Minibinder design against a Tenacibaculum DUF4252 domain-containing protein

The target was a DUF4252 domain-containing protein from Tenacibaculum.

Target sequence: MKKLFFLATLFFSVVSYSQIEFVESTKVDIVGQVEFVYLEKVGDNESYNLFYKNINNPINEYVFFSFNNTDNDVEKLHQIMLRGFEEMPRNKFQIKANGDVIFFKYERGDDGEMRMQIQQYVSRDPDVMTVSKFLTLSEVNKLFQK

Starting binder: ELERFFERLRRARSLEEARRVIARYYREVYGIDDPDDEQLRLAPKKDRRGRYRRALFFRLPGGRRGYVRIN

Predicted starting complex, target first:
Amino acid sequence: MKKLFFLATLFFSVVSYSQIEFVESTKVDIVGQVEFVYLEKVGDNESYNLFYKNINNPINEYVFFSFNNTDNDVEKLHQIMLRGFEEMPRNKFQIKANGDVIFFKYERGDDGEMRMQIQQYVSRDPDVMTVSKFLTLSEVNKLFQK
Amino acid sequence: ELERFFERLRRARSLEEARRVIARYYREVYGIDDPDDEQLRLAPKKDRRGRYRRALFFRLPGGRRGYVRIN
């Protein structure tokens, strides 16, 4: 009886401590933004997050990937995205960013203009893919403030 | 107020409860009843083992952003 009550109290204390990971992160600056897509600089060490709303899931669920701007990587990422608008590839472009695999899918919209969708796998289930809305060339340029 | 907010947030047992605590903080401190996607986002974040866990990202004073992750 008392040992069982003590173990239950101990579990509650441990669960309370482990249920939440509070992190007070450093300053975040929005570099560029379009509807549902944000490019953000985190702190002072050239770290960036690109957030996009996952249109495959309920409202207000976002996905992001991180990268460092150690070798003009912000501009390189922008140029990789732009290349697909010119090349109109049938296959997705693929990049790796901080251990994540990111795809850029290009297709022509109903208006005849090329559009790009960001795609990512954020679970172990290979059938679950997170995707952004399709972005126009103008929107991609605005995201990078160009 | 910030420390009280963190005390309430640490006691949250679900993302729904954490969202209510954050919403209360925004209402009381910023006068915001309906935060937008810049102010409050749900997104997966990798833990130390590289596993994706759902997290709520929220604003902090001084242009900072915090997050909570429920284990």
């Amino acid at each position: 009886m008392k040992k069982l009550f003590f173990l239950a109290t101990l579990f509650f204390s441990v669960v309370s401590y482990s249920q939440i990971e509070f992190v007070e992160s450093t300053k975040v600056d929005i570099v560029g933004q379009v509807e549902f897509v944000y490019l953000e600089k985190v702190g002072d060490n050239e770290s960036y997050n690109l957030f996009y709303k996952n249109i495959n899931n309920p409202i207000n669920e976002y996905v992001f990937f991180s990268f460092n701007n150690t070798d003009n990587d912000v501009e390189k990422l922008h140029q990789i995205m732009l290349r697909g608008f010119e090349e109109m590839p049938r296959n997705k472009f693929q990049i790796k960013a901080n251990g994540d695999v990111i795809f850029f899918k290009y297709e022509r919209g109903d208006d005849g203009e090329m559009r790009m969708q960001i795609q990512q796998y954020v679970s172990r289930d290979p059938d679950v893919m997170t995707v952004s809305k399709f972005l126009t060339l103008s929107e991609v340029n605005k995201l990078f403030q160009k | 107020e910030l420390e009280r907010f963190f005390e309430r947030l640490r006691r949250a047992r679900s993302l729904e409860e954490a969202r209510r605590v954050i919403a209360r903080y925004y209402r009381e401190v910023y006068g915001i009843d309906d935060p937008d996607d810049e102010q409050l986002r749900l997104a997966p974040k990798k833990d130390r083992r590289g596993r994706y866990r759902r997290a709520l990202f929220f604003r902090l004073p001084g242009g900072r952003r915090g997050y909570v992750r429920i284990n």

All structures and binding effects described here were predicted by computation, and none was measured.

The first candidate carried the binder swaps Leu9→Phe/Arg10→Leu/Arg13→His/Asp37→Glu. Asp37 had lain against target Tyr38 and hydrogen-bonded to Tyr62, while the others grazed target Gln19 or Ile20. With these swaps, the binder was predicted to hold the target far less firmly. No reliable pose emerged to explain why, and the starting design remained the template.

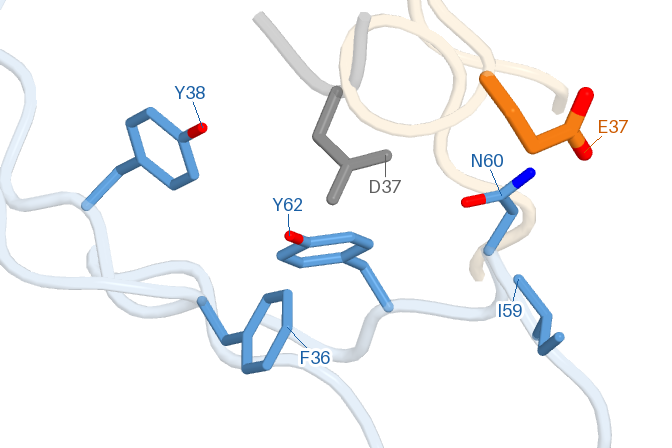
Asp37→Glu overlaid on the earlier pose near target Tyr38 and Tyr62, with the old side chain gray, the new one orange and target residues blue. In every panel, a dashed line is a polar contact in that particular model; the text follows the consensus of the predictions, so the two can differ.

Gly66→Ala changed a third-strand residue that had only brushed target Val23 and Ser25. This binder was modelled as binding more tightly and became the template. The added methyl group rested on target Phe22, probably burying nonpolar surface while making the strand less flexible.

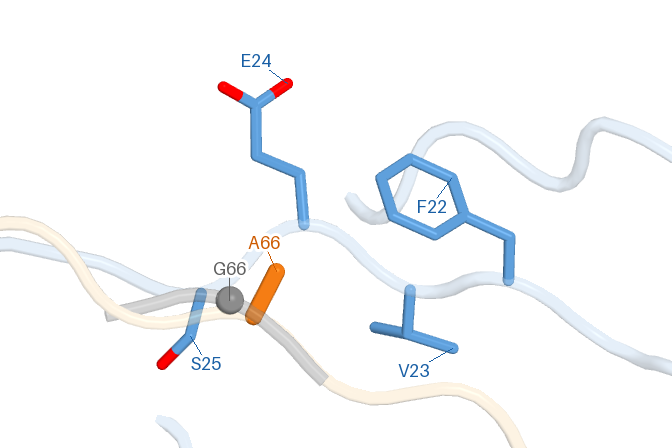
Gly66→Ala beside target Phe22, Val23 and Ser25.

In Pro44→Trp/Tyr52→Arg/Arg69→Ile, the proline had touched target Val63 and Val122, the tyrosine had hydrogen-bonded to target Asp100, and the arginine had paired with target Glu21. Taken together, the swaps were expected to loosen binding greatly. Trp44 gained contact with target Glu61, but the side-chain bonds to Asp100 and Glu21 disappeared, perhaps outweighing that gain on this template.

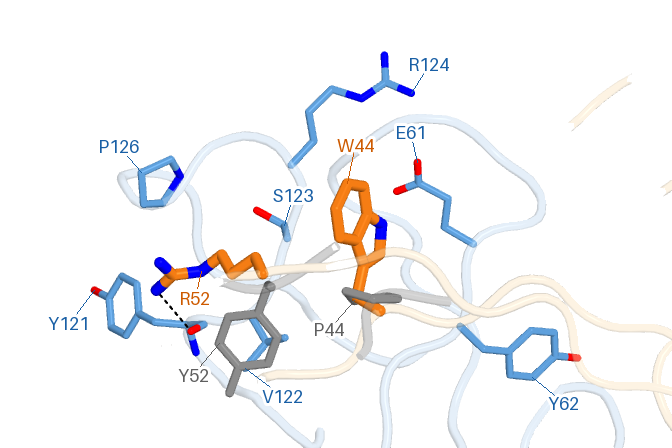
Pro44→Trp/Tyr52→Arg near target Glu61, Tyr62 and Val122.

Lys45→Ala/Arg65→Met/Tyr67→Arg/Arg69→Ile replaced residues contacting target Phe64, Glu40, Val23 and Glu21, respectively. The computed consequence was that binding worsened. Backbone pairing survived, but Ala45 left target Phe64, and salt bridges to target Glu40, Glu21 and Asp100 were lost. Poorer charge matching was a plausible cause.

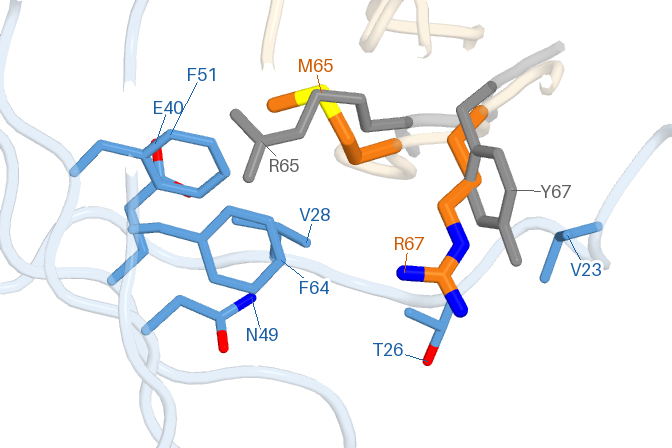
Arg65→Met/Tyr67→Arg near target Val23, Val28 and Glu40.

Phe6→Leu/Arg65→Glu/Arg69→Glu altered a helix residue lying on target Phe22 and the arginines paired with target Glu40 and Glu21. Against the template, this was predicted to leave a far poorer binder. It could not be placed reliably, possibly because the new carboxylates repelled those glutamates.

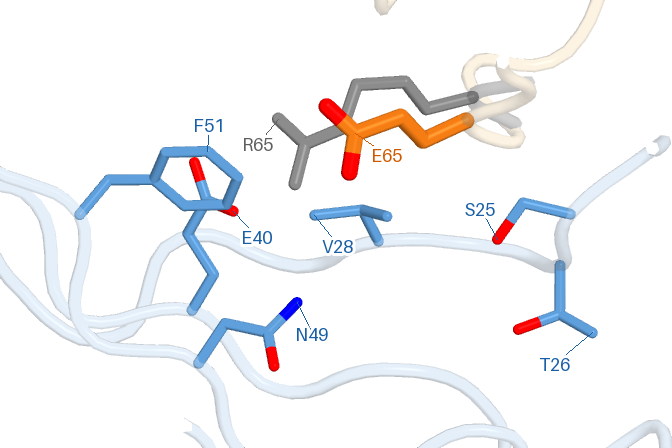
Arg65→Glu overlaid on the earlier pose near target Val28 and Glu40.

In Arg48→Phe/Tyr52→Phe/Arg64→Gln, Arg48 had lacked a steady partner, Tyr52 had bonded to target Asp100, and Arg64 to the backbone of target Ser25. Once these swaps were made, binding was expected to decrease sharply. Phe48 remained unengaged, Phe52 lost the hydrogen bond, and Gln64 still bonded to target Ser25. These modest changes did not explain so large a drop.

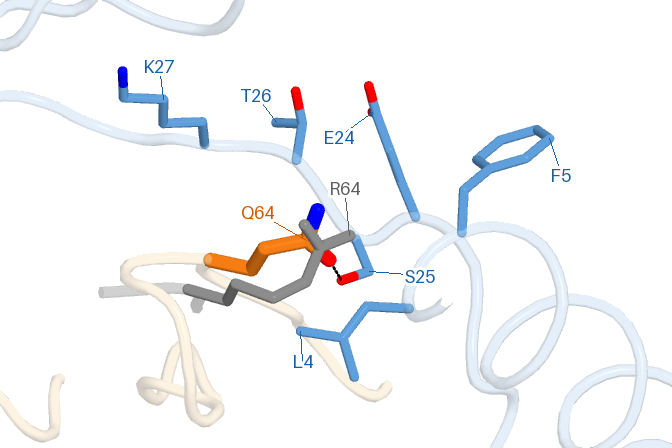
Arg64→Gln near target Leu4, Ser25 and Thr26.

Before Arg10→Gln/Ala43→Leu/Arg65→Ser, Arg10 had grazed target Val15, Ala43 had sat against target Tyr62 and Phe64, and Arg65 had contacted target Val28 and Glu40. With these swaps, the modelled binder held on far less firmly. Its pose was uncertain, but crowding by leucine or the loss of arginine's charge could have been responsible.

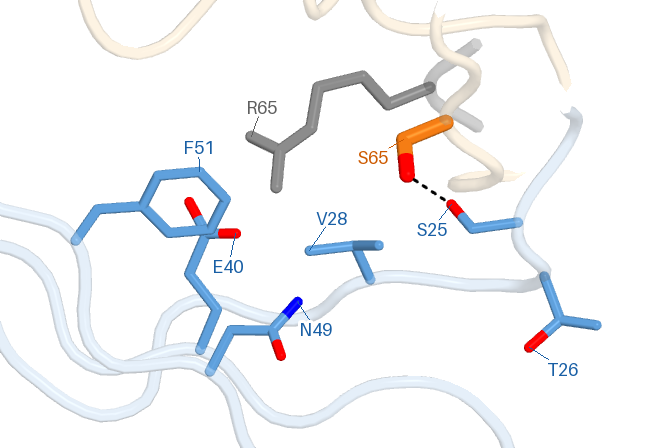
Arg65→Ser near target Val28, Glu40 and Phe51.

Arg13→Asn/Tyr52→Leu/Ile70→Thr changed a loop residue skimming target Gln19, the tyrosine bonded to target Asp100, and an isoleucine resting on target Ile20. For this candidate, the prediction was much looser binding. Leu52 kept only target Val122, Thr70 left target Ile20, and binder Pro44 and Lys45 also lost packing, suggesting a generally poorer fit.

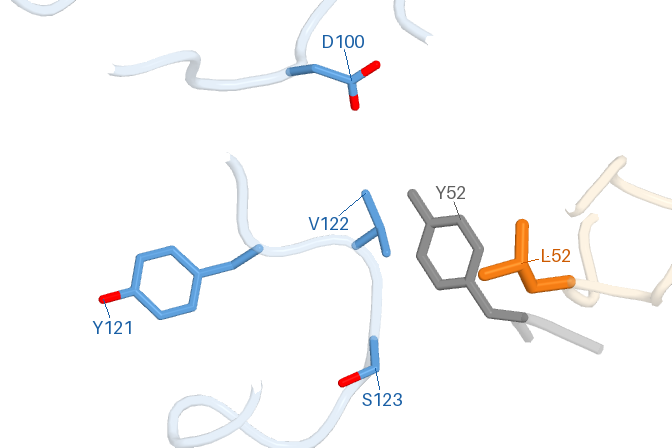
Tyr52→Leu near target Asp100 and Val122.

Tyr67→His/Ile70→Glu/Asn71→Gln reworked the binder's C-terminal stretch, where these residues had met target Val23, Ile20 and Gln19, respectively. Taken as a whole, the candidate was predicted to bind more tightly, and it became the template. His67 preserved the tyrosine's contacts and Glu70 made little contact, while Gln71 kept its backbone bond and settled against target Gln19 and Ile20. Glutamine's longer reach may have helped, as may a new salt bridge from binder Arg19 to target Glu61.

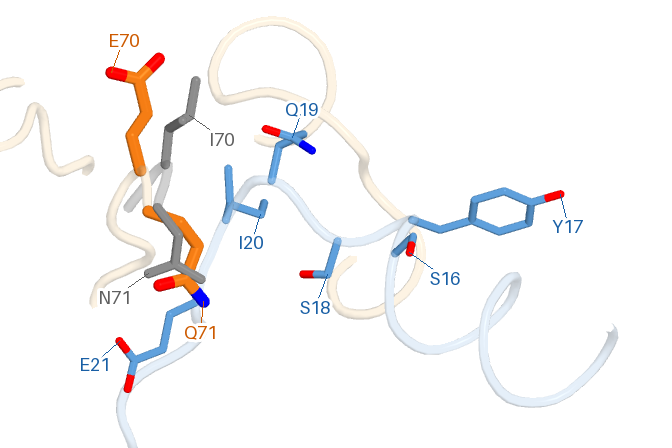
Ile70→Glu/Asn71→Gln near target Gln19, Ile20 and Glu21.

In Arg41→Ile/Phe57→Ile/Arg69→Lys, Arg41 had lain across target Tyr38, Phe51 and Tyr62 while pairing with Glu40. Phe57 had touched target Phe51 and Phe64, and Arg69 had paired with target Glu21. The computed result was much worse binding. Both salt bridges vanished, Ile41 kept only target Tyr62, and Ile57 only target Phe51. The short, branched side chains probably could not cover this aromatic patch.

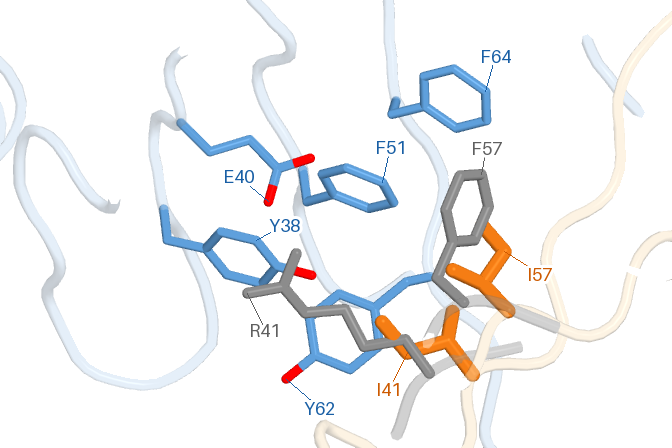
Arg41→Ile/Phe57→Ile near target Tyr38, Phe51, Tyr62 and Phe64.

Pro44→Trp/Lys45→Ala/Tyr52→Arg/Arg69→Ile replaced residues contacting target Val122, Phe64, Asp100 and Glu21, respectively. Against the template, this was predicted to give a better binder, and all four swaps were carried forward. Trp44 lay on target Glu61 and Val122 and hydrogen-bonded to Glu61. Arg52 bonded to target Asp100 and Gln120, and binder Arg48 took over the salt bridge to target Glu21. Three of these swaps had fared badly together earlier, so Ala45, the revised C-terminus or both probably let them fit.

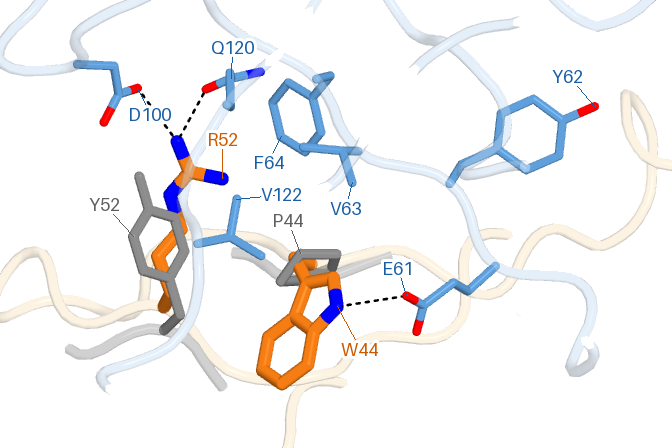
Pro44→Trp/Tyr52→Arg near target Glu61, Asp100, Gln120 and Val122.

Ser14→Leu enlarged a loop residue that had brushed target Ile20. Once it was made, binding was expected to stay about level, and the template was kept. Leu14 reached target Gln19, a contact probably too peripheral to matter.

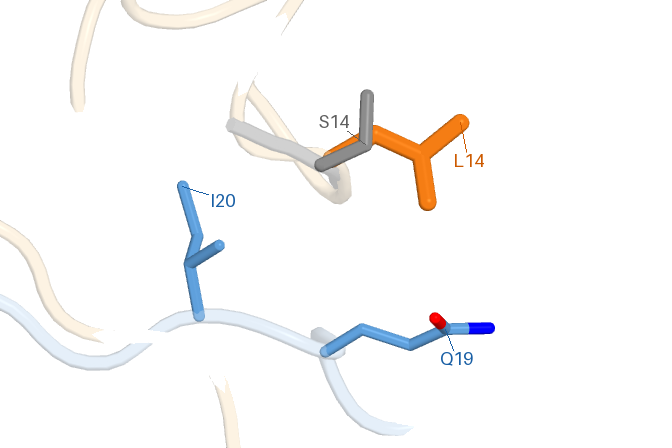
Ser14→Leu beside target Gln19 and Ile20.

Arg52→Phe replaced the side chain that had bonded to target Asp100 and Gln120 and leaned on Val122. With this swap, the binder was predicted to hold about as firmly, and the template retained arginine. Phe52 kept only target Val122, suggesting that aromatic packing could stand in for the polar bonds.

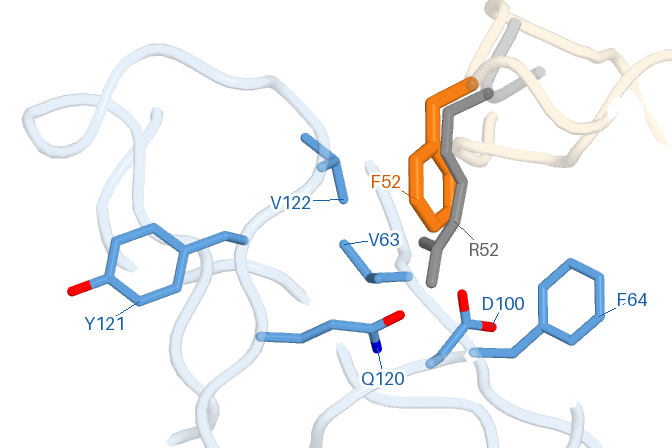
Arg52→Phe near target Asp100, Gln120 and Val122.

Arg13→Gln/Arg41→Tyr/Glu70→Phe changed two residues skimming target Gln19 and Ile20, along with the arginine spanning the target's aromatic patch and Glu40. This binder was modelled as binding far more loosely. Gln13 lost contact, Phe70 met target Ile20, and Tyr41 hydrogen-bonded to target Tyr38 but missed Glu40 and Phe51. A neutral ring probably could not do both of arginine's jobs.

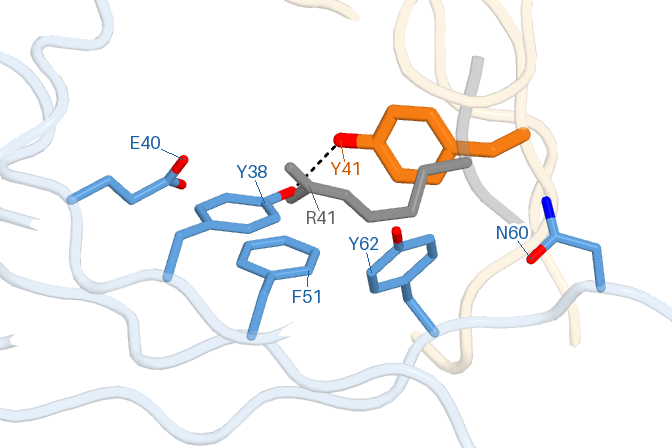
Arg41→Tyr near target Tyr38, Glu40 and Tyr62.

In Ala12→Met/Ala43→Tyr/Val68→Tyr, Ala12 had grazed target Ile20, Ala43 had sat on target Phe51 and Tyr62, and Val68 had lain along target Ile20 to Phe22. Taken together, the swaps were expected to weaken binding greatly. The pose shifted, with Tyr43 on target Tyr62 and Phe64 and Tyr68 on target Gln19, suggesting too little room for the rings.

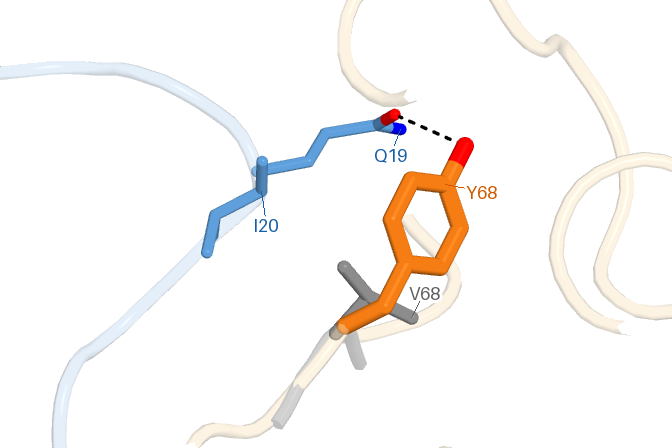
Val68→Tyr near target Gln19 and Ile20, with the old binder overlaid on the new pose.

Before Leu9→His/Glu38→Asp/Leu60→Ala/Ala66→Ile, Leu9 and Ala66 had both touched target Phe22, Glu38 had met target Tyr38, and Leu60 had skimmed target Ser25. The computed consequence was that binding worsened greatly. His9 and Ala60 lacked steady contacts, Ile66 lost alanine's contact with target Ser25, and Asp38 sat near target Glu40. Thinner packing and charge repulsion may both have contributed.

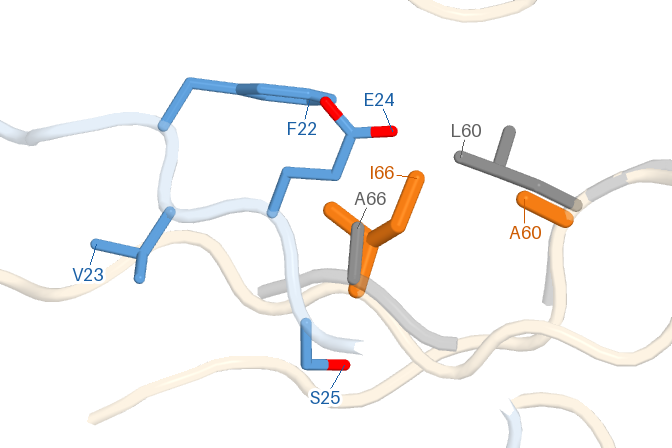
Leu60→Ala/Ala66→Ile near target Phe22 and Ser25.

Leu9→Val/Arg64→Leu/Arg65→Glu altered residues that had rested on target Phe22, hydrogen-bonded to target Ser25 and paired with target Glu40, respectively. Against the template, this was predicted to leave a poorer binder. Val9 kept its contact, but Leu64 lost the hydrogen bonds and Glu65 faced target Glu40, where like charges probably repelled.

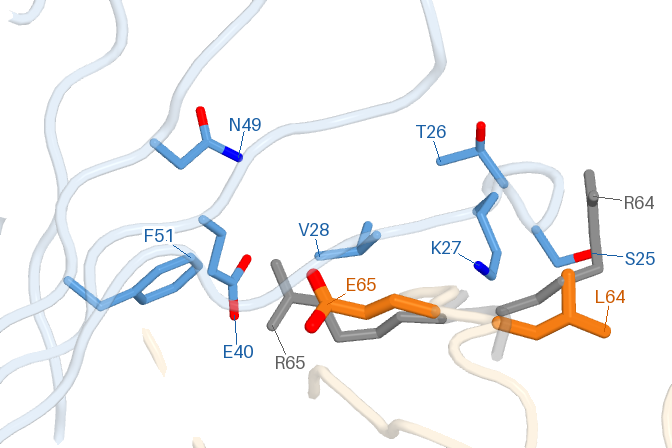
Arg64→Leu/Arg65→Glu near target Ser25, Thr26 and Glu40.

In Ala12→Val/Leu42→Gln/Arg65→Tyr/His67→Val, Ala12 had brushed target Ile20, Leu42 and His67 had made backbone bonds to target Tyr62 and Val23, and Arg65 had paired with target Glu40. Once these swaps were made, binding was expected to fall steeply. Gln42 and Val67 kept their backbone bonds, but Tyr65 lost the salt bridge and moved its backbone bond from target Thr26 to Ser25, possibly distorting the strand pairing.

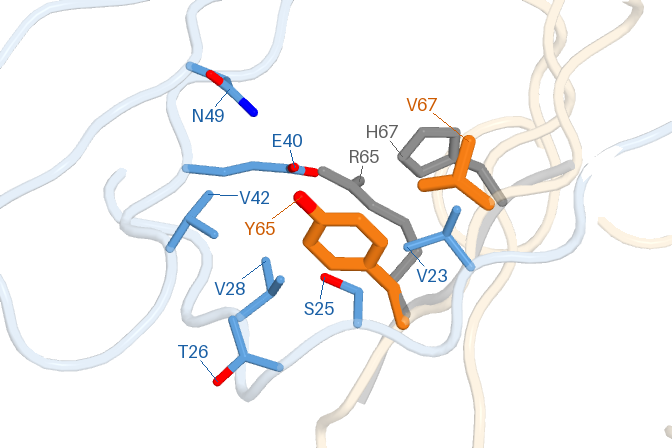
Arg65→Tyr/His67→Val near target Val23, Ser25 and Glu40.

Ser14→Leu/Ala66→Gln/Ile69→Asp changed residues that had grazed target Ile20, rested on target Phe22 and lain against target Glu21, respectively. With these swaps, the binder was predicted to hold far less firmly, and no dependable pose emerged. Since Leu14 alone had been neutral, crowding by Gln66 or repulsion between Asp69 and target Glu21 seemed likelier causes.

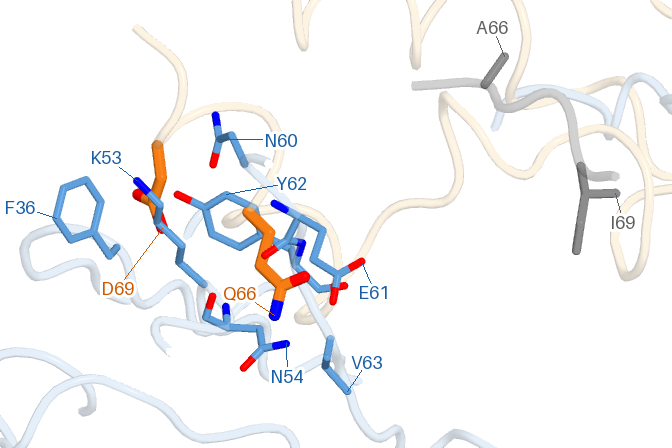
Ala66→Gln/Ile69→Asp overlaid on the earlier pose, with target Phe36, Lys53, Glu61 and Tyr62 drawn.

The best design combined Pro44→Trp/Lys45→Ala/Tyr52→Arg/Gly66→Ala/Tyr67→His/Arg69→Ile/Ile70→Glu/Asn71→Gln. It was predicted to bind far better than the start, with a confidently modelled interface.

Final binder: ELERFFERLRRARSLEEARRVIARYYREVYGIDDPDDEQLRLAWAKDRRGRRRRALFFRLPGGRRAHVIEQ

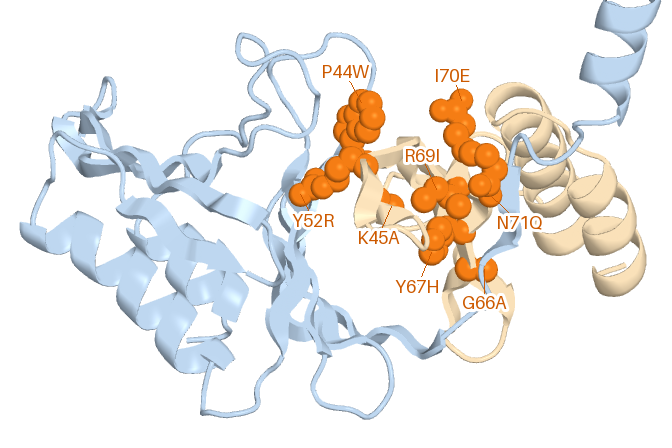
The whole final complex, with the target pale blue, the binder pale orange and side chains that differ from the start as orange spheres.

Overall, the predictions favored a binder whose third strand and flanking loops paired with the target backbone from Gln19 to Val28, and whose first strand paired at target Tyr62. Around target Phe22, they favored nonpolar packing from binder Phe6, Leu9, Ala66 and Val68, with Ala66 the only gain isolated by a single swap. The target's aromatic patch and Glu40 were best served by long, positive arginines at binder positions 41 and 65, a small alanine at 43 and an aromatic ring at 57. On the binder, Trp44 with Ala45, and Gln71, were favored as parts of combinations, while position 52 accepted arginine or phenylalanine against target Val122.

The predictions disfavored candidates with acidic residues at binder positions 65 or 69, bulky ones at 43, 66 or 68, or replacements for Arg41, Arg64 or Arg65. Those warnings came from grouped swaps, so each position's share remained an inference.